Our target was a polyketide cyclase from Actinomycetota.

Target sequence: MDRCISAFVTIVTAVALAEMPGDARKEDRNMVETAGTTSIDIKVSSDAVYAILTDLTRISELSPECYKAEWEDDSAGPAVGATFRGYNQNGGQKWDMGCVVVAADPGKEWAFEVPADDGRGTTWRYEIESTDNGCRVTESFDAPILDGEFFQKMNRHKLLLENIDRTLLNLKAVAEA

Starting antibody Fv, numbered sequentially along each chain (H: heavy, L: light): VH: EVQLVESGGGLVQPKGSLKLSCAASGFTLSIYNMNWVRQAPGKGLEWVARILNKKYKSVTYYADSVKDRFTISRDDSQSMLYLQMNNLKTEDTAMYYCVRGSFFYWGQGTSVTVSS VL: DIQMTQSPASLSASVGETVTITCRASGNVIFYLAWFQQKQGKSPQLLVYNANYLDDGVPSRFSGSGSGTQYSLKINSLQPEDFGSYYCQHSYSARVTFGGGTKLEIK

Here is the predicted structure of the unmutated complex.
Amino acid sequence: MDRCISAFVTIVTAVALAEMPGDARKEDRNMVETAGTTSIDIKVSSDAVYAILTDLTRISELSPECYKAEWEDDSAGPAVGATFRGYNQNGGQKWDMGCVVVAADPGKEWAFEVPADDGRGTTWRYEIESTDNGCRVTESFDAPILDGEFFQKMNRHKLLLENIDRTLLNLKAVAEA
Amino acid sequence: EVQLVESGGGLVQPKGSLKLSCAASGFTLSIYNMNWVRQAPGKGLEWVARILNKKYKSVTYYADSVKDRFTISRDDSQSMLYLQMNNLKTEDTAMYYCVRGSFFYWGQGTSVTVSS
Amino acid sequence: DIQMTQSPASLSASVGETVTITCRASGNVIFYLAWFQQKQGKSPQLLVYNANYLDDGVPSRFSGSGSGTQYSLKINSLQPEDFGSYYCQHSYSARVTFGGGTKLEIK
Repeated sequence: MDRCISAFVTIVTAVALAEMPGDARKEDRNMVETAGTTSIDIKVSSDAVYAILTDLTRISELSPECYKAEWEDDSAGPAVGATFRGYNQNGGQKWDMGCVVVAADPGKEWAFEVPADDGRGTTWRYEIESTDNGCRVTESFDAPILDGEFFQKMNRHKLLLENIDRTLLNLKAVAEA
Repeated sequence: EVQLVESGGGLVQPKGSLKLSCAASGFTLSIYNMNWVRQAPGKGLEWVARILNKKYKSVTYYADSVKDRFTISRDDSQSMLYLQMNNLKTEDTAMYYCVRGSFFYWGQGTSVTVSS
Repeated sequence: DIQMTQSPASLSASVGETVTITCRASGNVIFYLAWFQQKQGKSPQLLVYNANYLDDGVPSRFSGSGSGTQYSLKINSLQPEDFGSYYCQHSYSARVTFGGGTKLEIK
């Protein structure tokens, strides 16, 4: 029986935890955390990195589990409000997810959300900052509608932290090749 | 030990109001999303409302059947969850449960009867 | 909102039988599906979360399965304590929905 869970997928990463409100102890906050972030320096321009991130035909080079992504309907290209569908595979299981672009600022920001009814869905965000030798890319996720206890009980927080780090490592390898 | 204890239920007339309370203990309330779920006599479970944790600014969500009549709120310093119910209808008659966001922990419920 | 269609609404079975309860979501819930058991006069108790993980203390005769929009709860070798009501529930979005329930009765 394959214990790999489809929705939150695959990569090993190291990240800073988002700060929690108020009087909770650090250990308690870690038990409920549903957000994460990681960064990498890449020796190519911010525009080149943005082009790779927004080219859905290249998603399989970046994501270990997303083997295809495609724009839906006439939502071709990276623009706020455009929709795409990601197709994922792990351990013989396949699933797909619809996403809505929430930020598409060339060379600066690429973000999308897995929608949820009347609430905020899980947001995946790339922020790109030009540097003297290329750019610095920060990837983050934020899942406000998912409960942290559920997230932690399934070891999903750790796996998503691992996932974003691997994605950035793959992005660097692809961009710098 | 996680405990959720509801109170404030009772008999109320249609168009009346009632405020339910849930005393939370054994955990730090401010870091958890919280819910109210109800069950009419002989009927199934119906989610009523959710309030997100302090990090997400305690944003609220409601079932369509109660929107604009019910208000979920929290007092994290006193470890309390509330449900203010206004303009009550006979179909609001139910057992009301306080539920921690992941649905692993449920209170024992408080009964609300809306009857003339 | 994602709607949960649960079937059957009621089921009669004997001790020792195997039964299956199904739940269909109107949209993909990505394994964010739980099963609850409720005995008369008691609050609901979690059996299965994330489609196929048993909560602590739940007997192994219970199992959950499914993906996408189709999910099932299977109870092998029914015991007297298994009779009661069962509910599926999704938690993929902020707005939670339960199935209509299945009342499992002794034949």

Every structure and outcome here was computed, and no affinity was measured.

We began with H:R100->L, L:N50->Y and L:S91->D. H:R100 had formed a salt bridge with target E149, L:N50 had rested on target M154, and L:S91 had grazed target L146. The predicted affinity of this mutant trailed that of the starting design, which remained the incumbent. No reliable pose emerged. Losing the charge pair was one plausible cause among the three changes.

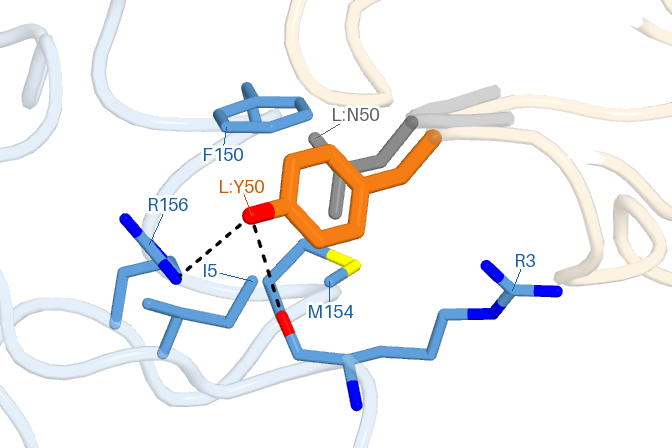
L:N50->Y near target F150, M154 and R156, with the old side chain gray, the new one orange and target residues blue. The close-ups each come from a single predicted structure, whose polar contacts are dashed; the description keeps to bonds found in a majority of the models.

Next came L:F31->Q and L:Y53->D, where the old rings had brushed target Q93 and lain against target M154, respectively. Predicted affinity held about level, and the incumbent stayed. The glutamine still brushed Q93, while the aspartate found no steady partner. Apparently neither ring was essential here.

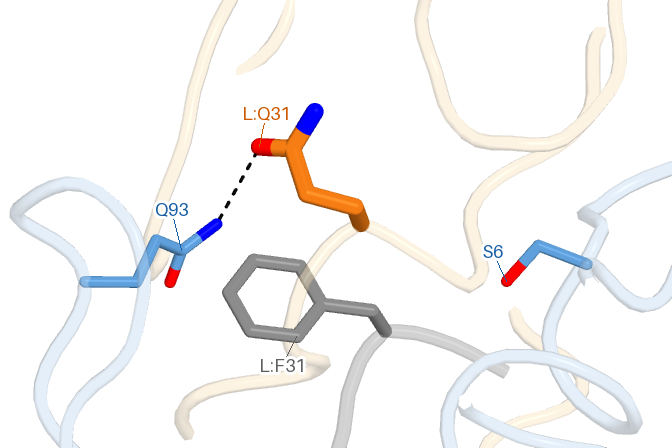
L:F31->Q beside target S6 and Q93.

H:N53->R changed a CDR-H2 residue that had no lasting contact with the target. Introducing it raised predicted binding, and this mutant became the incumbent. The arginine hydrogen-bonded to target T34 and the backbone of A143 and P144, while H:N33 gained backbone bonds to target P144 and I145. A long hydrogen-bond donor probably reached acceptors that asparagine could not.

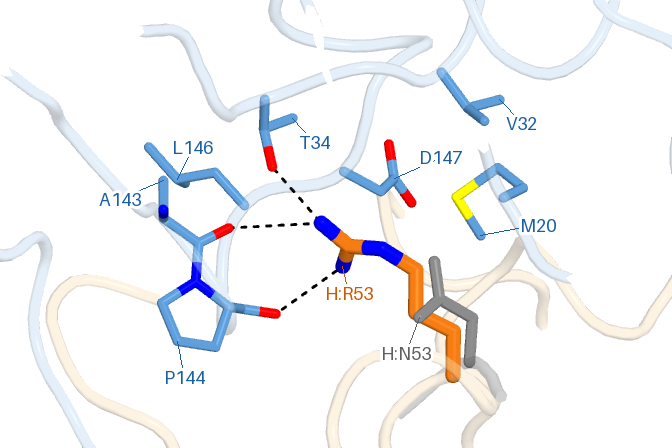
H:N53->R near target T34, A143 and P144.

On that background came H:Y56->G, H:F104->L and L:Y53->Q. H:Y56 had hydrogen-bonded to target D142 and packed against it and P144, H:F104 had covered target E149 and K153, and L:Y53 had met target M154. Modelled affinity fell far below the incumbent's. The pose moved, the glycine and glutamine had no stable contacts, and the leucine only skimmed E149. Removing three rings at once probably cost too much packing.

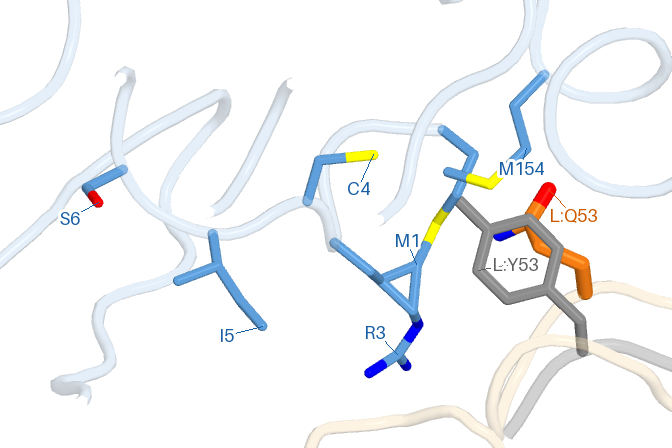
L:Y53->Q near target M154 and the target's N-terminal residues.

H:Y32->L and H:Y56->W replaced one tyrosine lightly touching target M31 and D147, and another bonded to target D142. As a result, computed affinity decreased. The leucine made only glancing contacts. The tryptophan still packed on D142 and P144 but lacked the hydrogen bond, and H:R53 lost its bonds to target T34 and P144. The bulkier ring may have disturbed that polar network.

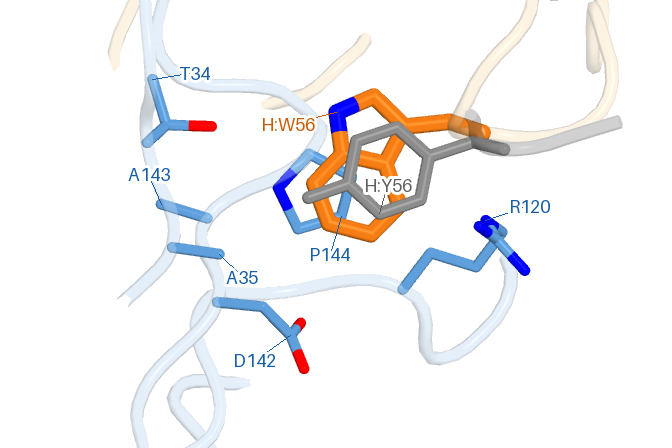
H:Y56->W among target T34, D142 and P144.

We then saw H:F104->W, at the ring over target E149 and K153, together with L:Y92->F, at a ring just reaching target P115. The pair was predicted to strengthen binding, and both edits were carried forward. In a shifted pose, the tryptophan kept the same partners and L:F92 settled against target M97 and P115. Dropping a hydroxyl may have suited that nonpolar patch, though neither edit was tested alone.

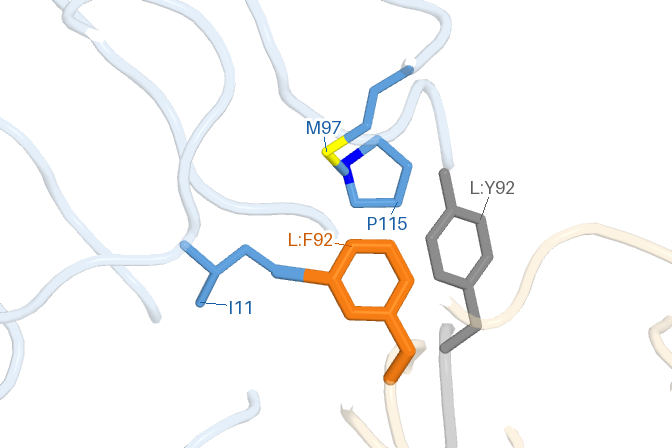
L:Y92->F beside target M97 and P115.

The following mutant combined H:L52->Y, L:S91->N and L:F92->Y. H:L52 had packed on target I145, L:S91 had grazed target I145 and L146, and L:F92 had occupied the M97 and P115 patch. Its predicted affinity trailed the incumbent's. The pose changed, with L:Y92 moving to L146 and L:N91 skimming target F150. H:Y52 bonded to the I145 backbone, but H:N33 lost both its backbone bonds, suggesting a poor trade.

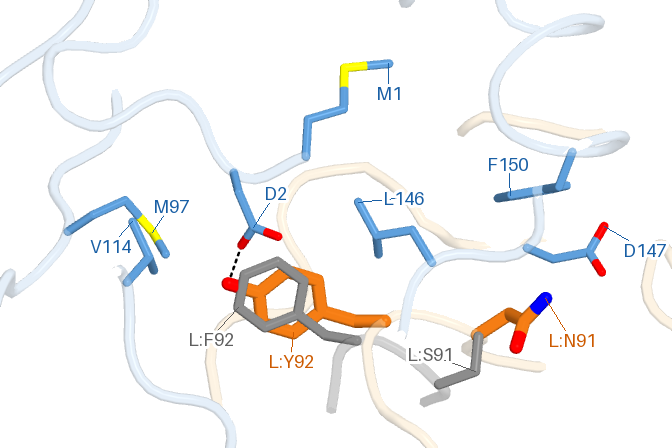
L:F92->Y and L:S91->N near target M97, L146 and F150.

H:L52->W came with L:S93->G and L:A94->S. All three old residues had touched target I145, L:S93 only faintly, and L:A94 had also packed on target R120 and bonded through its backbone to target D117. Modelled affinity dropped sharply. The tryptophan spread across target P144, I145 and L146, yet the pose shifted and H:N33 again lost its bonds. L:S94 bonded to D117 without the alanine's packing. A large ring at H:52 may have crowded this target loop.

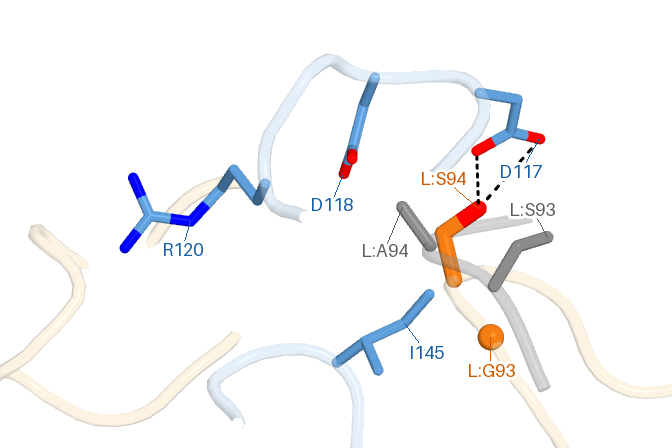
L:A94->S and L:S93->G near target D117, R120 and I145.

L:D55->F, on its own, replaced the salt-bridge partner of target K153. Introducing it greatly lowered predicted binding. The model could no longer place the antibody with confidence. Most likely, a hydrophobic ring was a poor substitute for a carboxylate beside the lysine's charged tip.

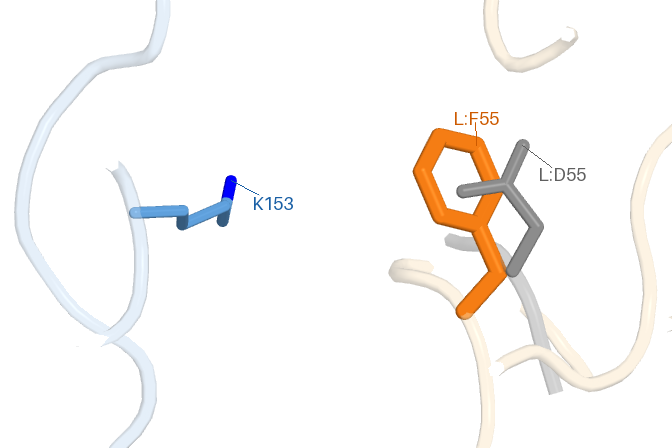
L:D55->F beside target K153.

Then came H:G101->P, L:F31->Y and L:Y53->S, at residues that had brushed target D147, packed on target W95 and packed on target M154, respectively. The computed affinity lay far behind the incumbent's. There was no dependable pose to explain why, although proline might have forbidden a CDR-H3 backbone shape that glycine allowed.

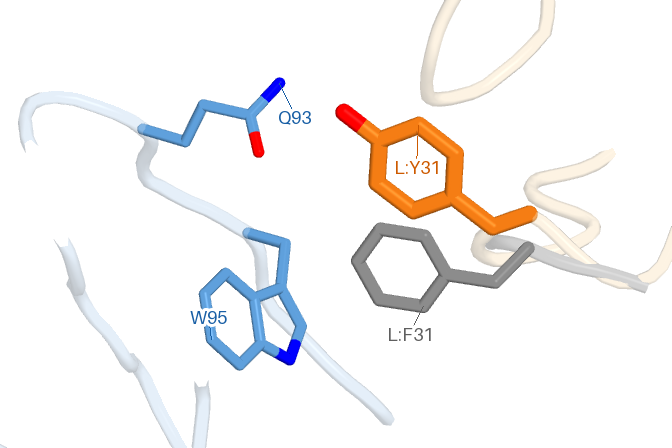
L:F31->Y near target Q93 and W95, with the mutant laid onto the incumbent's pose.

H:R53->S and L:R95->S exchanged two arginines, the first bonded to target T34 and P144, the second close to the like charge of target R120. Predicted affinity decreased. Neither serine held a contact, and the pose moved. Any relief from repulsion seemingly failed to repay the hydrogen bonds lost at H:53.

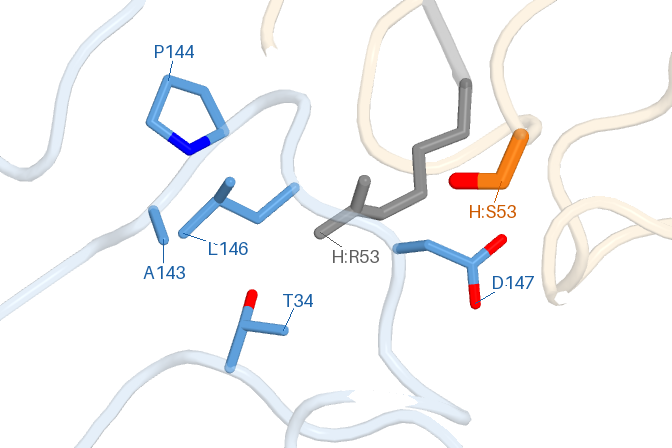
H:R53->S near target T34, A143 and P144.

L:S93->P altered a serine in slight contact with target D117 and I145. It left predicted binding essentially intact and was not kept. The proline packed on target A116, while other contacts came and went, suggesting a fairly tolerant position.

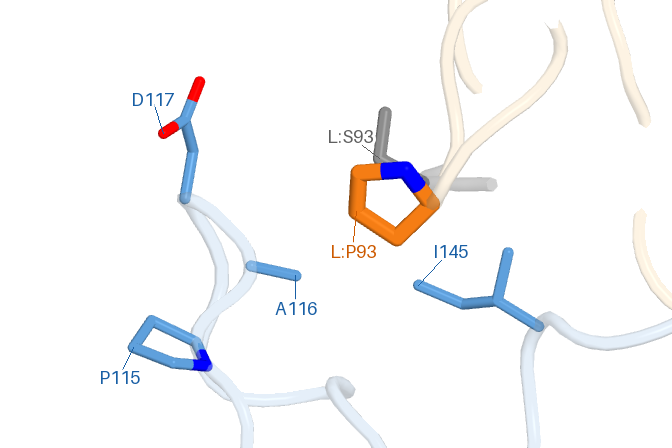
L:S93->P beside target P115, A116 and D117.

Another mutant joined H:W104->F, L:D55->E and L:S93->Y. The tryptophan had covered target E149 and K153, the aspartate had paired with K153, and the serine had grazed target D117 and I145. Its predicted affinity exceeded the incumbent's, and it took over with all three edits. H:F104 kept the packing, L:E55 kept the salt bridge, and L:Y93 lay against target P115 and D117. That added surface may have helped, but its share was not isolated.

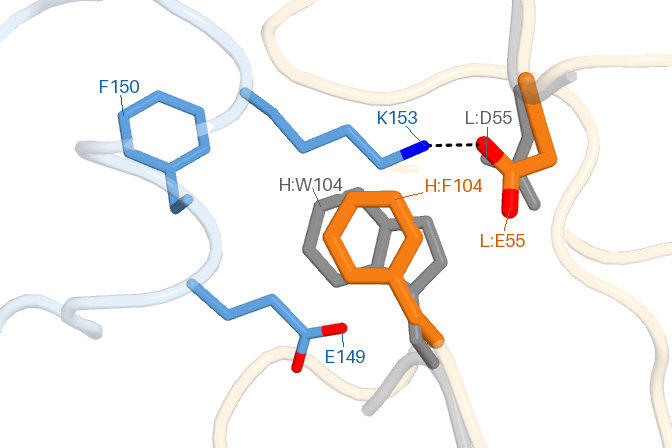
H:W104->F and L:D55->E near target E149, F150 and K153.

H:Y32->N, H:F104->K and L:N50->Y followed. H:Y32 had skimmed target V32 and E149, H:F104 had packed on E149 and K153, and L:N50 had sat against target F150 and M154. Computed affinity fell steeply. No trustworthy pose remained. A lysine might have repelled K153, or a tyrosine might have overfilled L:50, as it could have in the first mutant.

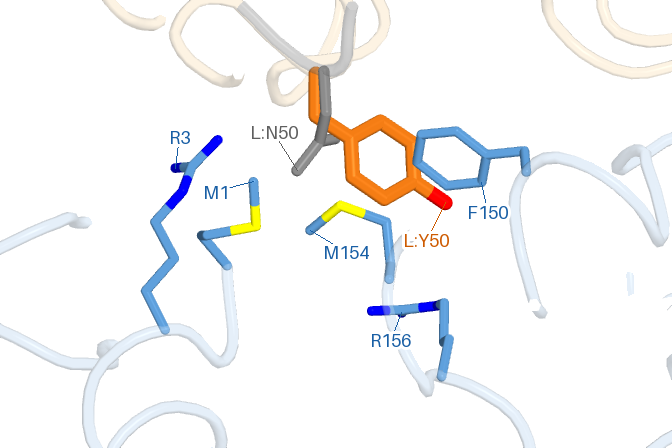
L:N50->Y near target F150 and M154, with the mutant overlaid on the incumbent's pose.

With H:I31->V, H:Y56->W and L:Y32->H, the old contacts were target V32 for the first, D142 and P144 for the second, and L146 and F150 for the third. These edits lowered predicted binding. The valine and histidine kept their partners. The tryptophan added target A35 but made no hydrogen bond to D142, and H:R53 lost its bonds to target T34, A143 and P144. This echo of the earlier H:W56 mutant cast suspicion on that ring.

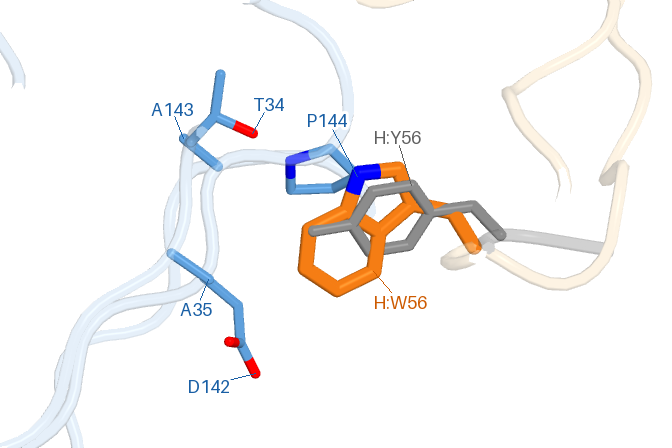
H:Y56->W near target A35, D142 and P144.

H:I31->V returned alongside H:Y32->V and H:R100->P. The first two residues had touched target V32, the tyrosine only lightly, and the arginine had paired with target E149. Modelled affinity trailed the incumbent's by a wide margin. The pose was too uncertain to read, but proline removed the charge and may also have distorted CDR-H3.

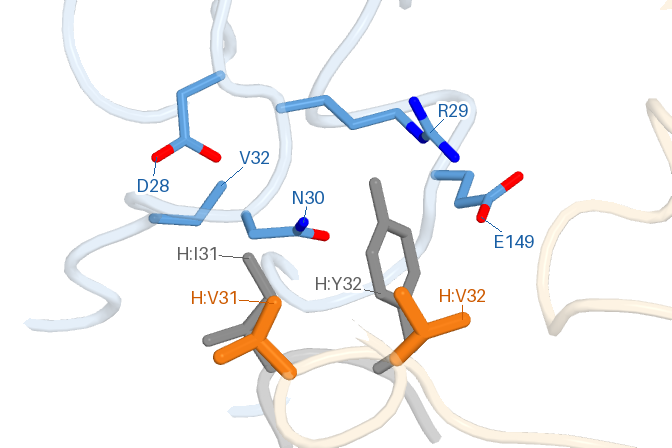
H:I31->V and H:Y32->V near target D28, V32 and E149.

L:E55->D and L:D56->E swapped neighboring acids, one bridging to target K153 and the other only brushing it. Predicted affinity was about unchanged, so the incumbent stayed. L:D55 now just grazed K153, and L:E56 had no steady contact. An acid nearby may have sufficed even without a firm bridge.

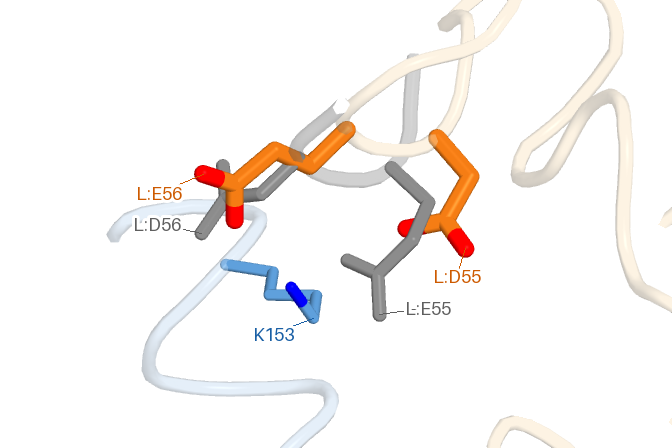
L:E55->D and L:D56->E beside target K153.

The best design overall carried H:N53->R, L:D55->E, L:Y92->F and L:S93->Y, with H:104 back at phenylalanine. It had a confidently modelled interface and was predicted to bind far better than the start.

Final sequence: VH: EVQLVESGGGLVQPKGSLKLSCAASGFTLSIYNMNWVRQAPGKGLEWVARILRKKYKSVTYYADSVKDRFTISRDDSQSMLYLQMNNLKTEDTAMYYCVRGSFFYWGQGTSVTVSS VL: DIQMTQSPASLSASVGETVTITCRASGNVIFYLAWFQQKQGKSPQLLVYNANYLEDGVPSRFSGSGSGTQYSLKINSLQPEDFGSYYCQHSFYARVTFGGGTKLEIK

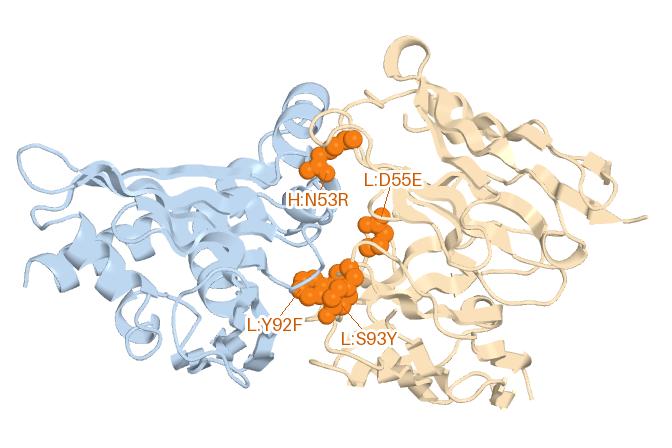
The whole final complex, with the target pale blue, the binder pale orange and side chains that differ from the start as orange spheres.

So what did this target want? Around target T34 and D142 to I145, the predictions favored hydrogen-bond donors: arginine at H:53, the only edit that helped on its own, supported by H:N33 and H:Y56, with leucine at H:52 against I145. At target E149 and K153, they favored complementary charges, H:R100 and an acid at L:55, plus an aromatic ring at H:104. Over target M97, P115 and D117, they favored phenylalanine at L:92 and tyrosine at L:93.

They disfavored replacing the acid at L:55 with a hydrophobic ring. With less certainty, since these edits came in groups, they also disfavored larger rings at H:52 and H:56, tyrosine at L:50, leucine or lysine at H:104, loss of H:R100, and proline at H:100 or H:101.